Target, a pyrin domain-containing protein from a fish of the Characoidei (possibly just one domain of it): MNIYSDYYTALEELNAEELKRFQWHLVQGVLDGKPPMAKVKVEGVSLDETVTQLMQFYDDKVAVNVTMTALRRMNQNQLARQLDQVLISGNGPPSSPSVTCNP

Starting binder, a nanobody (VHH), numbered sequentially rather than by an antibody scheme: QVQLVESGGGLVQAGGSLRLSCAASGFTISGADGYWYRQAPGKEREWVAAIDDDGDSTRYADSVKGRFTISRDNAKNTVYLQMNSLKPEDTAVYYCNVIKAADPNTINDYWGQGTQVTVSA

A model of the two together, with the target as the first chain:
Amino acid sequence: MNIYSDYYTALEELNAEELKRFQWHLVQGVLDGKPPMAKVKVEGVSLDETVTQLMQFYDDKVAVNVTMTALRRMNQNQLARQLDQVLISGNGPPSSPSVTCNP
Amino acid sequence: QVQLVESGGGLVQAGGSLRLSCAASGFTISGADGYWYRQAPGKEREWVAAIDDDGDSTRYADSVKGRFTISRDNAKNTVYLQMNSLKPEDTAVYYCNVIKAADPNTINDYWGQGTQVTVSA
Repeated sequence: MNIYSDYYTALEELNAEELKRFQWHLVQGVLDGKPPMAKVKVEGVSLDETVTQLMQFYDDKVAVNVTMTALRRMNQNQLARQLDQVLISGNGPPSSPSVTCNP
Repeated sequence: QVQLVESGGGLVQAGGSLRLSCAASGFTISGADGYWYRQAPGKEREWVAAIDDDGDSTRYADSVKGRFTISRDNAKNTVYLQMNSLKPEDTAVYYCNVIKAADPNTINDYWGQGTQVTVSA
């Protein structure tokens, strides 16, 4: 599953008002040291376009952090955790040198 | 022909000031967001400041907050970066970036050529 599909699946649970709030956070800026997204890229656009613009504007690692931070600021902590689990557990780097055991 | 041209760079001693200008031609900056980035030799390009389309919202990287001020003058079609209390670590090529919706279905991401700022100890 590509990273675009993971973002879309997590964010499609947002209703229209929640999507608008998510876009508002992207425009205000969510990470210190990273630029806020331009208004023209996200205001009034669909979820598909929002994900596309987000992934084009930031590199992959920053895009994850921006998305999770925005969701947490919206009190969407379950969606933020689900996205974090998909990106760390399922598609993490194959560099684990030992057997990873869940507690 | 669409263009962004930076000016105002140069050599300055630590503690000094410079004002960078980014003049747009071929389009108006009204309705566009403006950004400044910088890149030191051997380092990744980093974001410095942002200003929204009407100038009401400005944002800064922590490393420049309180020393740099981004502004715009839509009548002169120009974005500015006032840099005060300059430090040697501010030495970099500074790039202007403007993001504007182009009619009908395109968002254009315009970049200037960069202007060198060198801060001597």

The site centers on the target's loop from Asp32 to Ala38 and the helical Lys39, Val40 and Lys41 that follow, with Gln28 and Phe57 nearby. The nanobody meets it with all three CDR loops and part of its framework. Every structure and every effect on binding here is computed, not measured. Each trial compares one swap with the baseline, the best design so far.

## Trial 1: position 99

The swap p.Ile99Glu replaces a CDR3 isoleucine that rests against the target's Ala38 and Lys41. Is this version predicted to bind better than the baseline?

No, it is predicted to be a far poorer binder, and the swap is dropped. The variant finds no reliable placement on the target. Although a lysine is close, the likely problem is the cost of burying a charge where a hydrophobic side chain fits.

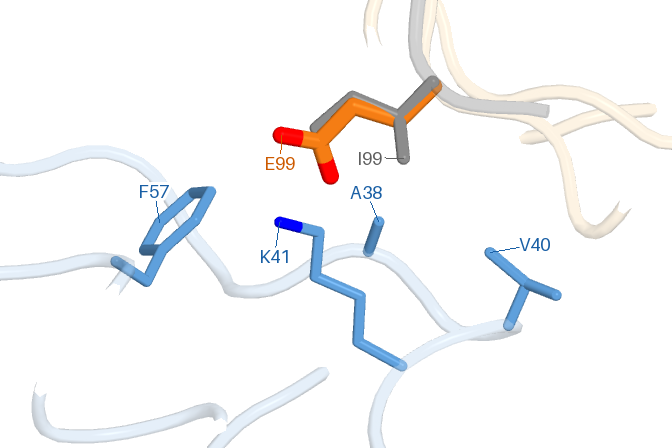
The swap p.Ile99Glu, laid onto the baseline's pose, with the old side chain in gray, the new one in orange and the target's Ala38, Val40, Lys41 and Phe57 in blue. These views use one predicted model apiece and draw its polar contacts as dashes; the description keeps to bonds found in a majority of the models.

## Trial 2: position 35

In CDR1, Tyr35 lies against the target's Pro35 and Phe57 and hydrogen-bonds to the backbone of Pro36 and Ala38. Is p.Tyr35Asn deleterious to predicted binding?

Yes, severely, so tyrosine stays. No trustworthy binding arrangement emerges. Asparagine can form hydrogen bonds, but it is probably too short to reach that backbone, and it has no ring to cover the proline.

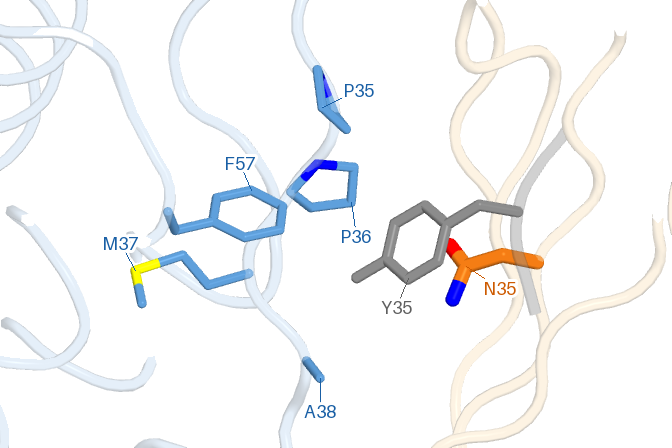
The swap p.Tyr35Asn beside the target's Pro35, Pro36, Ala38 and Phe57.

## Trial 3: position 101

Ala101, in CDR3, only grazes the target's Val40. Should we expect p.Ala101Lys to leave binding intact, or change it?

Change it, for the better, by the prediction, and Lys101 joins the baseline. The lysine also just grazes Val40, so its own contacts do not explain the gain. A small resettling of the binder may contribute: its Tyr37 now meets the target's Pro35, its Arg59 leans on Gln28, and its Asp62 makes a backbone hydrogen bond with Asp32.

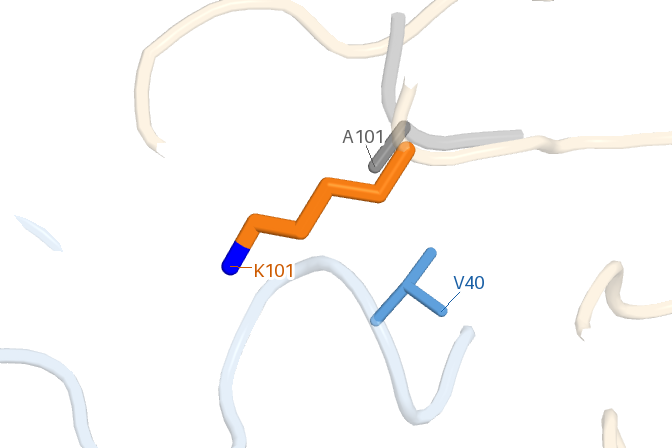
The swap p.Ala101Lys near the target's Val40.

## Trial 4: position 107

The swap p.Ile107Tyr alters a CDR3 residue that sits against the target's Val40 and Lys41. Does it make a better binder in the prediction?

Yes, this is the better predicted binder, and it becomes the baseline. Tyrosine keeps both contacts and extends to the target's Gln53, while the binder's Asn105 comes to rest on Glu49. The longer aromatic side chain probably covers helical surface beyond isoleucine's reach.

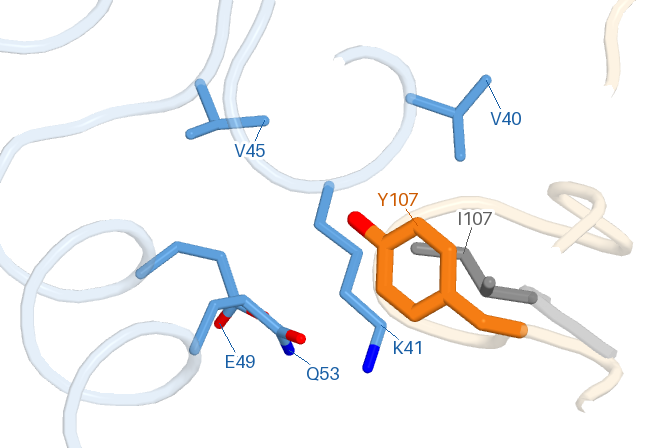
The swap p.Ile107Tyr among the target's Val40, Lys41, Glu49 and Gln53.

## Trial 5: position 35

The binder's Tyr35 now touches the target's Pro35, Pro36, Ala38 and Phe57, with both backbone hydrogen bonds in place. Is p.Tyr35Glu expected to harm binding?

Yes, the predicted harm is large, and the baseline stands. The variant cannot be placed with confidence. Charged glutamate cannot donate a hydrogen bond to a backbone carbonyl, and it is likely a poor neighbor for this nonpolar patch.

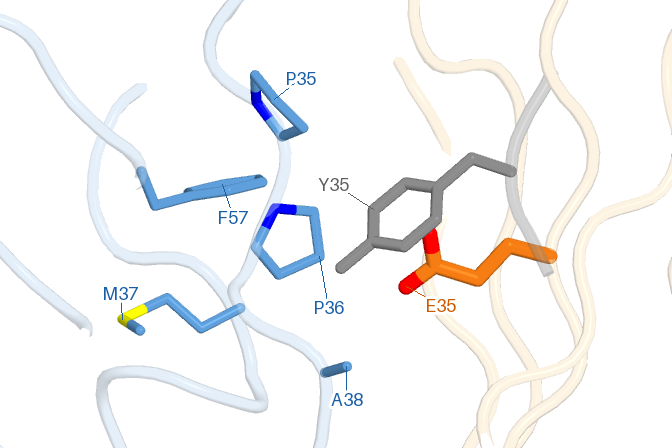
The swap p.Tyr35Glu with the target's Pro35, Pro36, Ala38 and Phe57.

## Trial 6: position 57

The binder's Ser57, in CDR2, just brushes the target's Gln28. Should p.Ser57Tyr leave predicted binding intact, or change it?

Leave it essentially intact, so serine is retained. The tyrosine does settle against Gln28, but an added contact with a flexible polar residue at the edge of the site appears to be worth little.

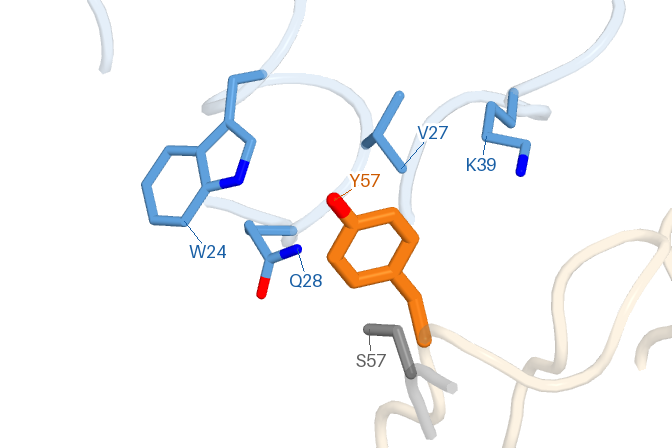
The swap p.Ser57Tyr near the target's Trp24, Val27, Gln28 and Lys39.

## Trial 7: position 35

The swap p.Tyr35Ser puts a small hydroxyl side chain where the binder's ring meets the target's Pro35, Pro36, Ala38 and Phe57. Is the result a better predicted binder than the baseline?

No, it is a much poorer one and is set aside. Serine makes no lasting contact. The binder's Ile99 picks up the target's Val40, but its Trp47 loses Gly33 and its Ala50 loses Pro36. A hydroxyl seems of little use without a ring to carry it to the target.

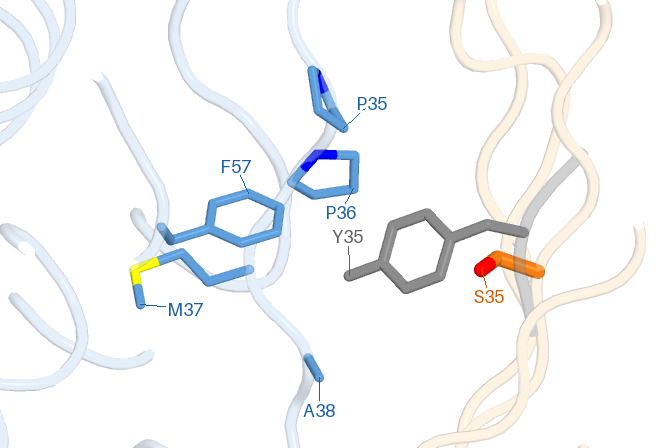
The swap p.Tyr35Ser facing the target's Pro35, Pro36, Ala38 and Phe57.

## Trial 8: position 59

In CDR2, Arg59 hydrogen-bonds to the backbone of the target's Val27 and Gln28 and lies along Gln28 and Pro36. Is p.Arg59Phe deleterious in the prediction?

No, it is about neutral, and arginine stays. Phenylalanine gives up the hydrogen bonds but still covers Gln28 and Pro36. Elsewhere, the binder's Asp33 and Tyr107 gain hydrogen bonds to the backbone of the target's Val40 and Lys41, respectively. The retained packing, perhaps with these new bonds, seems to suffice.

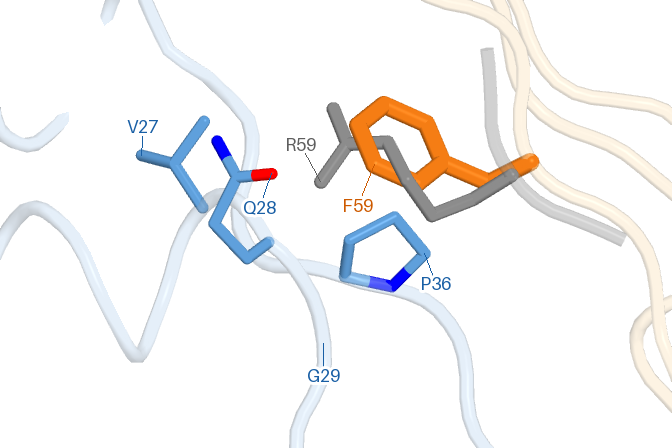
The swap p.Arg59Phe beside the target's Val27, Gln28 and Pro36.

## Trial 9: position 53

Asp53, in CDR2, forms a salt bridge with the target's Lys39. Should we expect p.Asp53Pro to preserve binding, or change it?

Change it, for the better: predicted binding improves, and Pro53 enters the baseline. Proline nestles against Lys39, and the binder's Asp33 gains a hydrogen bond to the backbone of the target's Val40. That bond also appears in trial 8 without a net gain, so it may not be the cause. Exposed salt bridges are often worth little, and proline may steady CDR2 while covering the lysine's hydrocarbon stem.

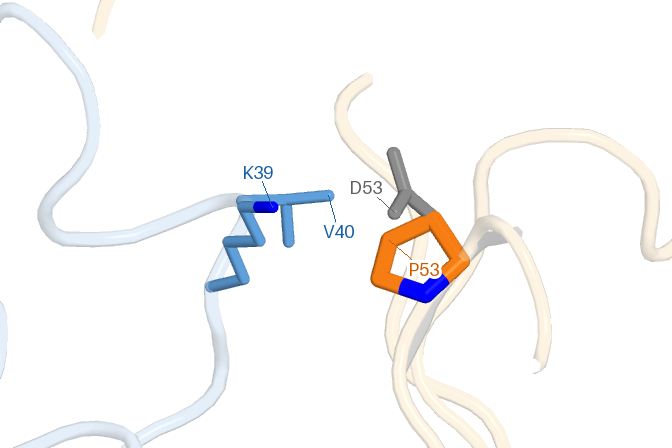
The swap p.Asp53Pro next to the target's Lys39 and Val40.

## Trial 10: position 33

Asp33, in CDR1, touches the target's Ala38 and Lys39 and hydrogen-bonds to the backbone of Lys39 and Val40. Does p.Asp33Leu outdo the baseline in predicted binding?

No, it falls far behind and is discarded. The prediction settles on no dependable complex. Leucine is similar to aspartate in shape but cannot accept hydrogen bonds, so it probably leaves the backbone amides at the start of the target's helix without a partner.

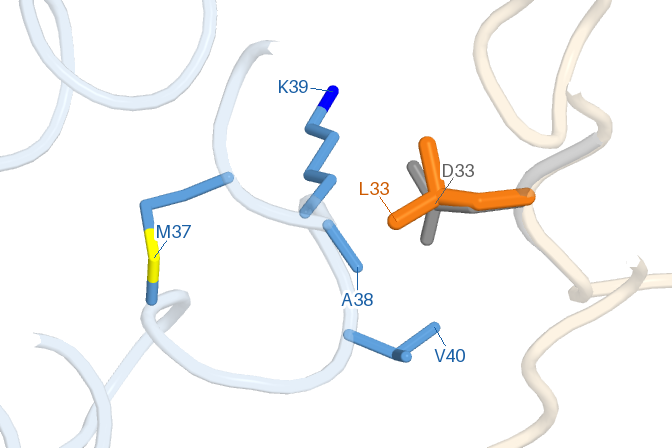
The swap p.Asp33Leu, laid onto the baseline's pose, with the target's Ala38, Lys39 and Val40.

## Trial 11: position 105

Asn105, in CDR3, rests on the target's Glu49. Is p.Asn105Ser predicted to be deleterious?

No, it is roughly neutral, and the baseline keeps asparagine. The shorter serine hardly reaches Glu49, and the binder's Arg59 no longer lies against the target's Gln28. The Glu49 contact appears to be peripheral.

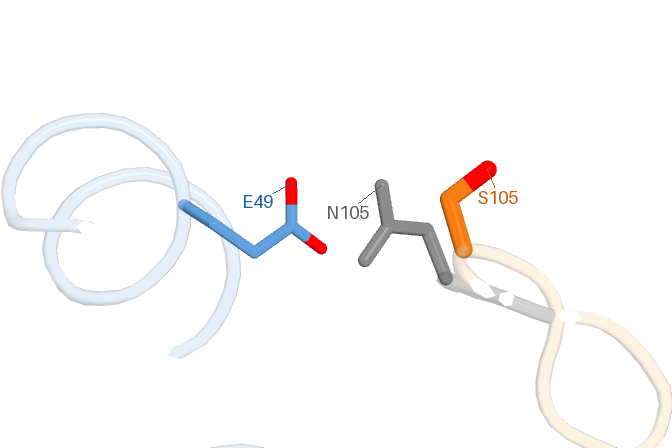
The swap p.Asn105Ser near the target's Glu49.

## Trial 12: position 35

In the current baseline, Tyr35 covers the target's Pro35, Pro36 and Ala38 and still bonds to the backbone of the latter two. Should p.Tyr35Ile leave binding intact, or change it?

Change it, much for the worse, in the prediction, so it is not kept. Isoleucine holds no stable contact, and the binder's Trp47 and Ala50 again lose the target's Gly33 and Pro36. New contacts from the binder's Ile99 to Val40 and Tyr107 to the Lys41 backbone do not compensate. Hydrophobicity alone seems insufficient here.

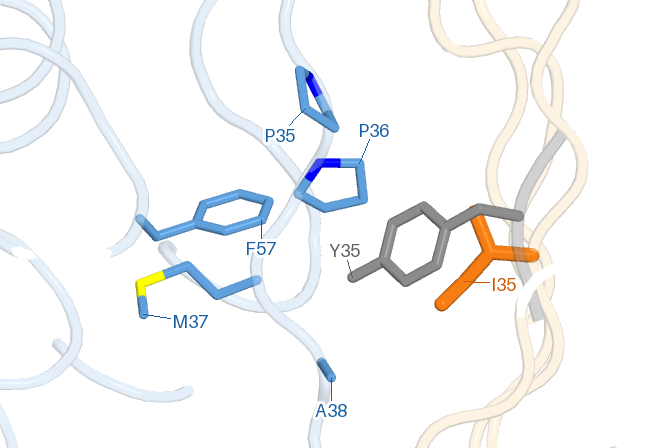
The swap p.Tyr35Ile opposite the target's Pro35, Pro36, Ala38 and Phe57.

## Trial 13: position 59

The swap p.Arg59Glu reverses the charge of a CDR2 residue that now bonds to the backbone of the target's Val27 and touches Gln28 and Pro36. Is this the better predicted binder?

No, it is poorer, and arginine remains. Glutamate keeps only the Pro36 contact. Since phenylalanine manages without the hydrogen bond or the positive charge, the likelier causes are reduced packing and a negative charge close to backbone carbonyls.

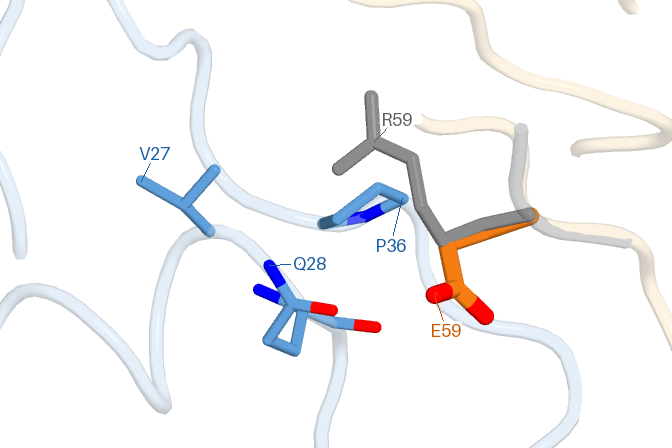
The swap p.Arg59Glu with the target's Val27, Gln28 and Pro36.

## Trial 14: position 35

The swap p.Tyr35Leu puts an aliphatic side chain in place of the binder's ring against the target's Pro35, Pro36 and Ala38. Does it damage predicted binding?

Yes, greatly, and it is dropped. Leucine stays out of steady contact, and the binder's Trp47 and Ala50 slip off the target's Gly33 and Pro36. The binder's Arg59 gains packing with Val27, and its Tyr107 a bond to the Lys41 backbone, to no avail. Like isoleucine, leucine probably lacks both the reach and the hydrogen-bonding tip.

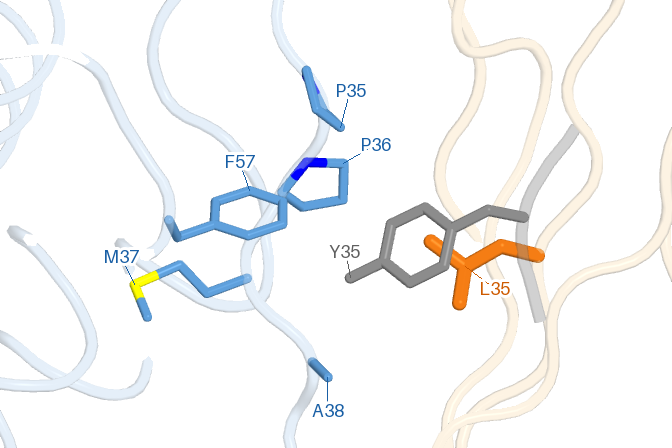
The swap p.Tyr35Leu by the target's Pro35, Pro36, Ala38 and Phe57.

## Trial 15: position 31

Gly31, in CDR1, makes only glancing contact with the target's Val40. Should we expect p.Gly31Asp to leave binding as it is, or change it?

Leave it much as it is, according to the prediction, and glycine stays. Aspartate is just as marginal to Val40 and probably faces mostly solvent.

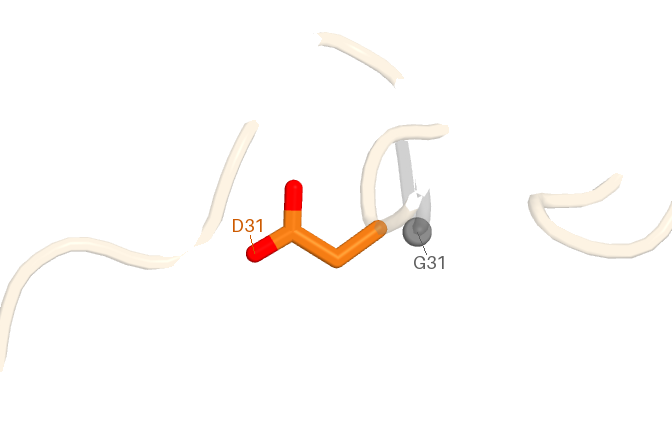
The swap p.Gly31Asp, with no target residue close enough to be drawn.

## Trial 16: position 33

The swap p.Asp33Glu lengthens the CDR1 acid that touches the target's Ala38 and Lys39 and bonds to the backbone of Lys39 and Val40. Is this version predicted to beat the baseline?

No, it is the poorer binder in the prediction and is not adopted. Glutamate keeps the Ala38 contact and the bond to Lys39, but loses the Lys39 packing and the bond to Val40. It fares better than leucine, which suggests that the carboxylate matters and that aspartate's length positions it best.

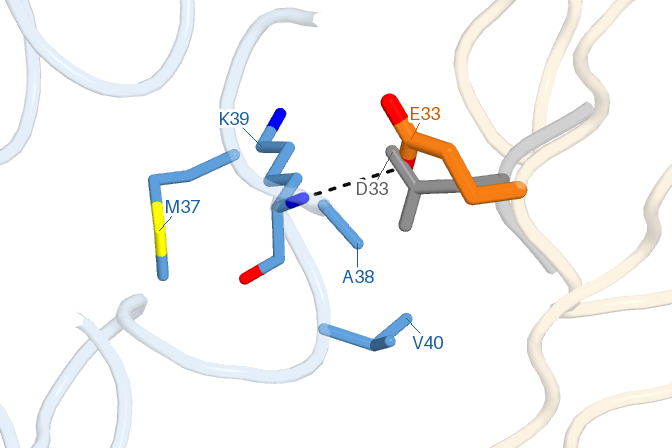
The swap p.Asp33Glu alongside the target's Ala38, Lys39 and Val40.

## Trial 17: position 99

The binder's Ile99 now sits against only the target's Ala38. Is p.Ile99Phe deleterious to predicted binding?

Yes, deleterious, though less so than glutamate, and isoleucine stays. Phenylalanine touches the target's Ala38, Lys41 and Phe57, so lost contacts do not explain the result. The ring may crowd a space better suited to a compact hydrophobic side chain.

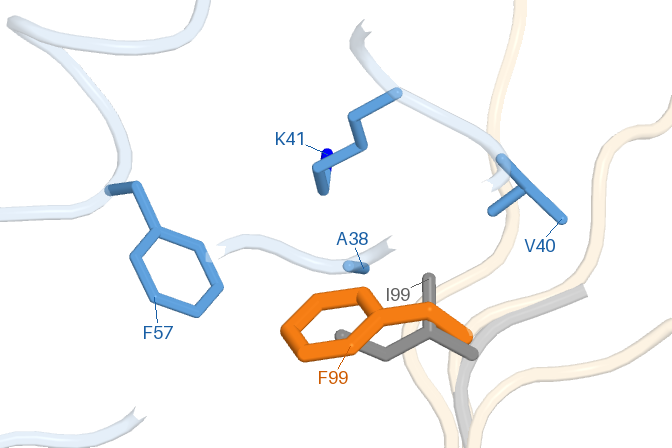
The swap p.Ile99Phe among the target's Ala38, Val40, Lys41 and Phe57.

## Trial 18: position 35

The swap p.Tyr35Arg brings a long, positive side chain to where the binder's tyrosine covers the target's Pro35, Pro36 and Ala38 and bonds to their stretch of backbone. Should binding stay intact, or change?

Change, for the worse, and tyrosine is kept, although the predicted loss is milder than with the other replacements here. Arginine hydrogen-bonds to the backbone of the target's Pro36 and Met37 and lies against Pro36 and Ala38. It misses Pro35, and the binder's Trp47 loses Gly33. Its length and flat, hydrogen-donating tip probably mimic part of tyrosine's role.

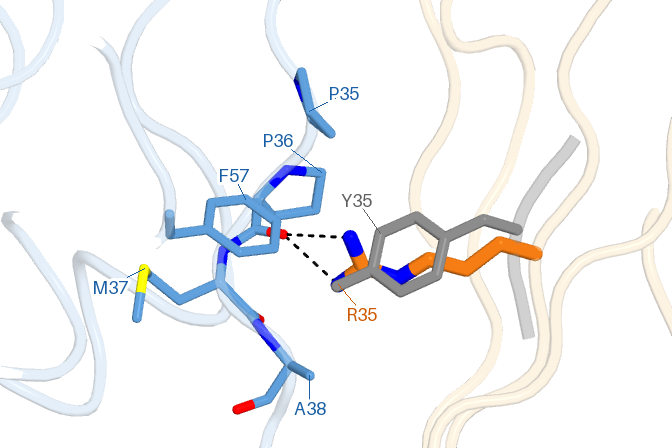
The swap p.Tyr35Arg with the target's Pro35, Pro36, Met37 and Ala38.

## What this target wants

The best design carries p.Asp53Pro/p.Ala101Lys/p.Ile107Tyr. It is predicted to bind far better than the starting nanobody, with moderate confidence in the modelled interface.

Final sequence: QVQLVESGGGLVQAGGSLRLSCAASGFTISGADGYWYRQAPGKEREWVAAIDPDGDSTRYADSVKGRFTISRDNAKNTVYLQMNSLKPEDTAVYYCNVIKKADPNTYNDYWGQGTQVTVSA

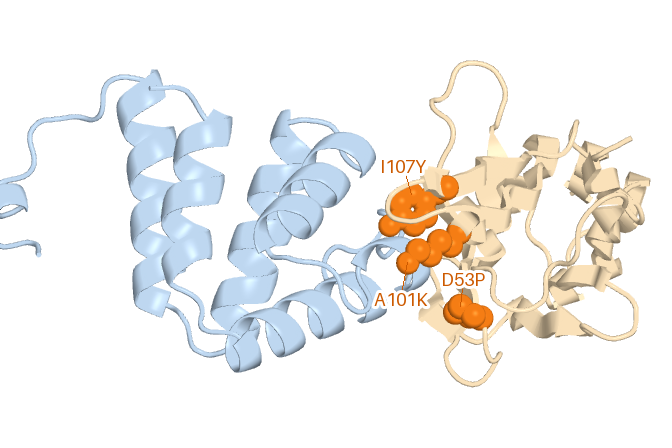
The whole final complex, with the target in pale blue, the binder in pale orange and the side chains that differ from the start as orange spheres.

The predictions favor a binder that covers the target's Pro35 and Pro36 and hydrogen-bonds to the backbone from Pro36 to Val40. The binder's Tyr35 does both, flanked by Tyr37, Trp47 and Ala50, which were never varied. Its Asp33 supplies a short carboxylate for the backbone of Lys39 and Val40.

Around that core, the predictions favor compact, hydrophobic isoleucine at binder position 99, tyrosine at 107 to reach the target's Gln53, and proline at 53 against Lys39. Lysine at 101 helps for unclear reasons. Position 59 accepts arginine or phenylalanine over the target's Gln28 and Pro36, while the swaps tried at 31, 57 and 105 make little difference.

The predictions argue against shorter, aliphatic or charged replacements for the binder's Tyr35, a hydrophobic or longer side chain at 33, glutamate at 59 or 99, and a bulky ring at 99.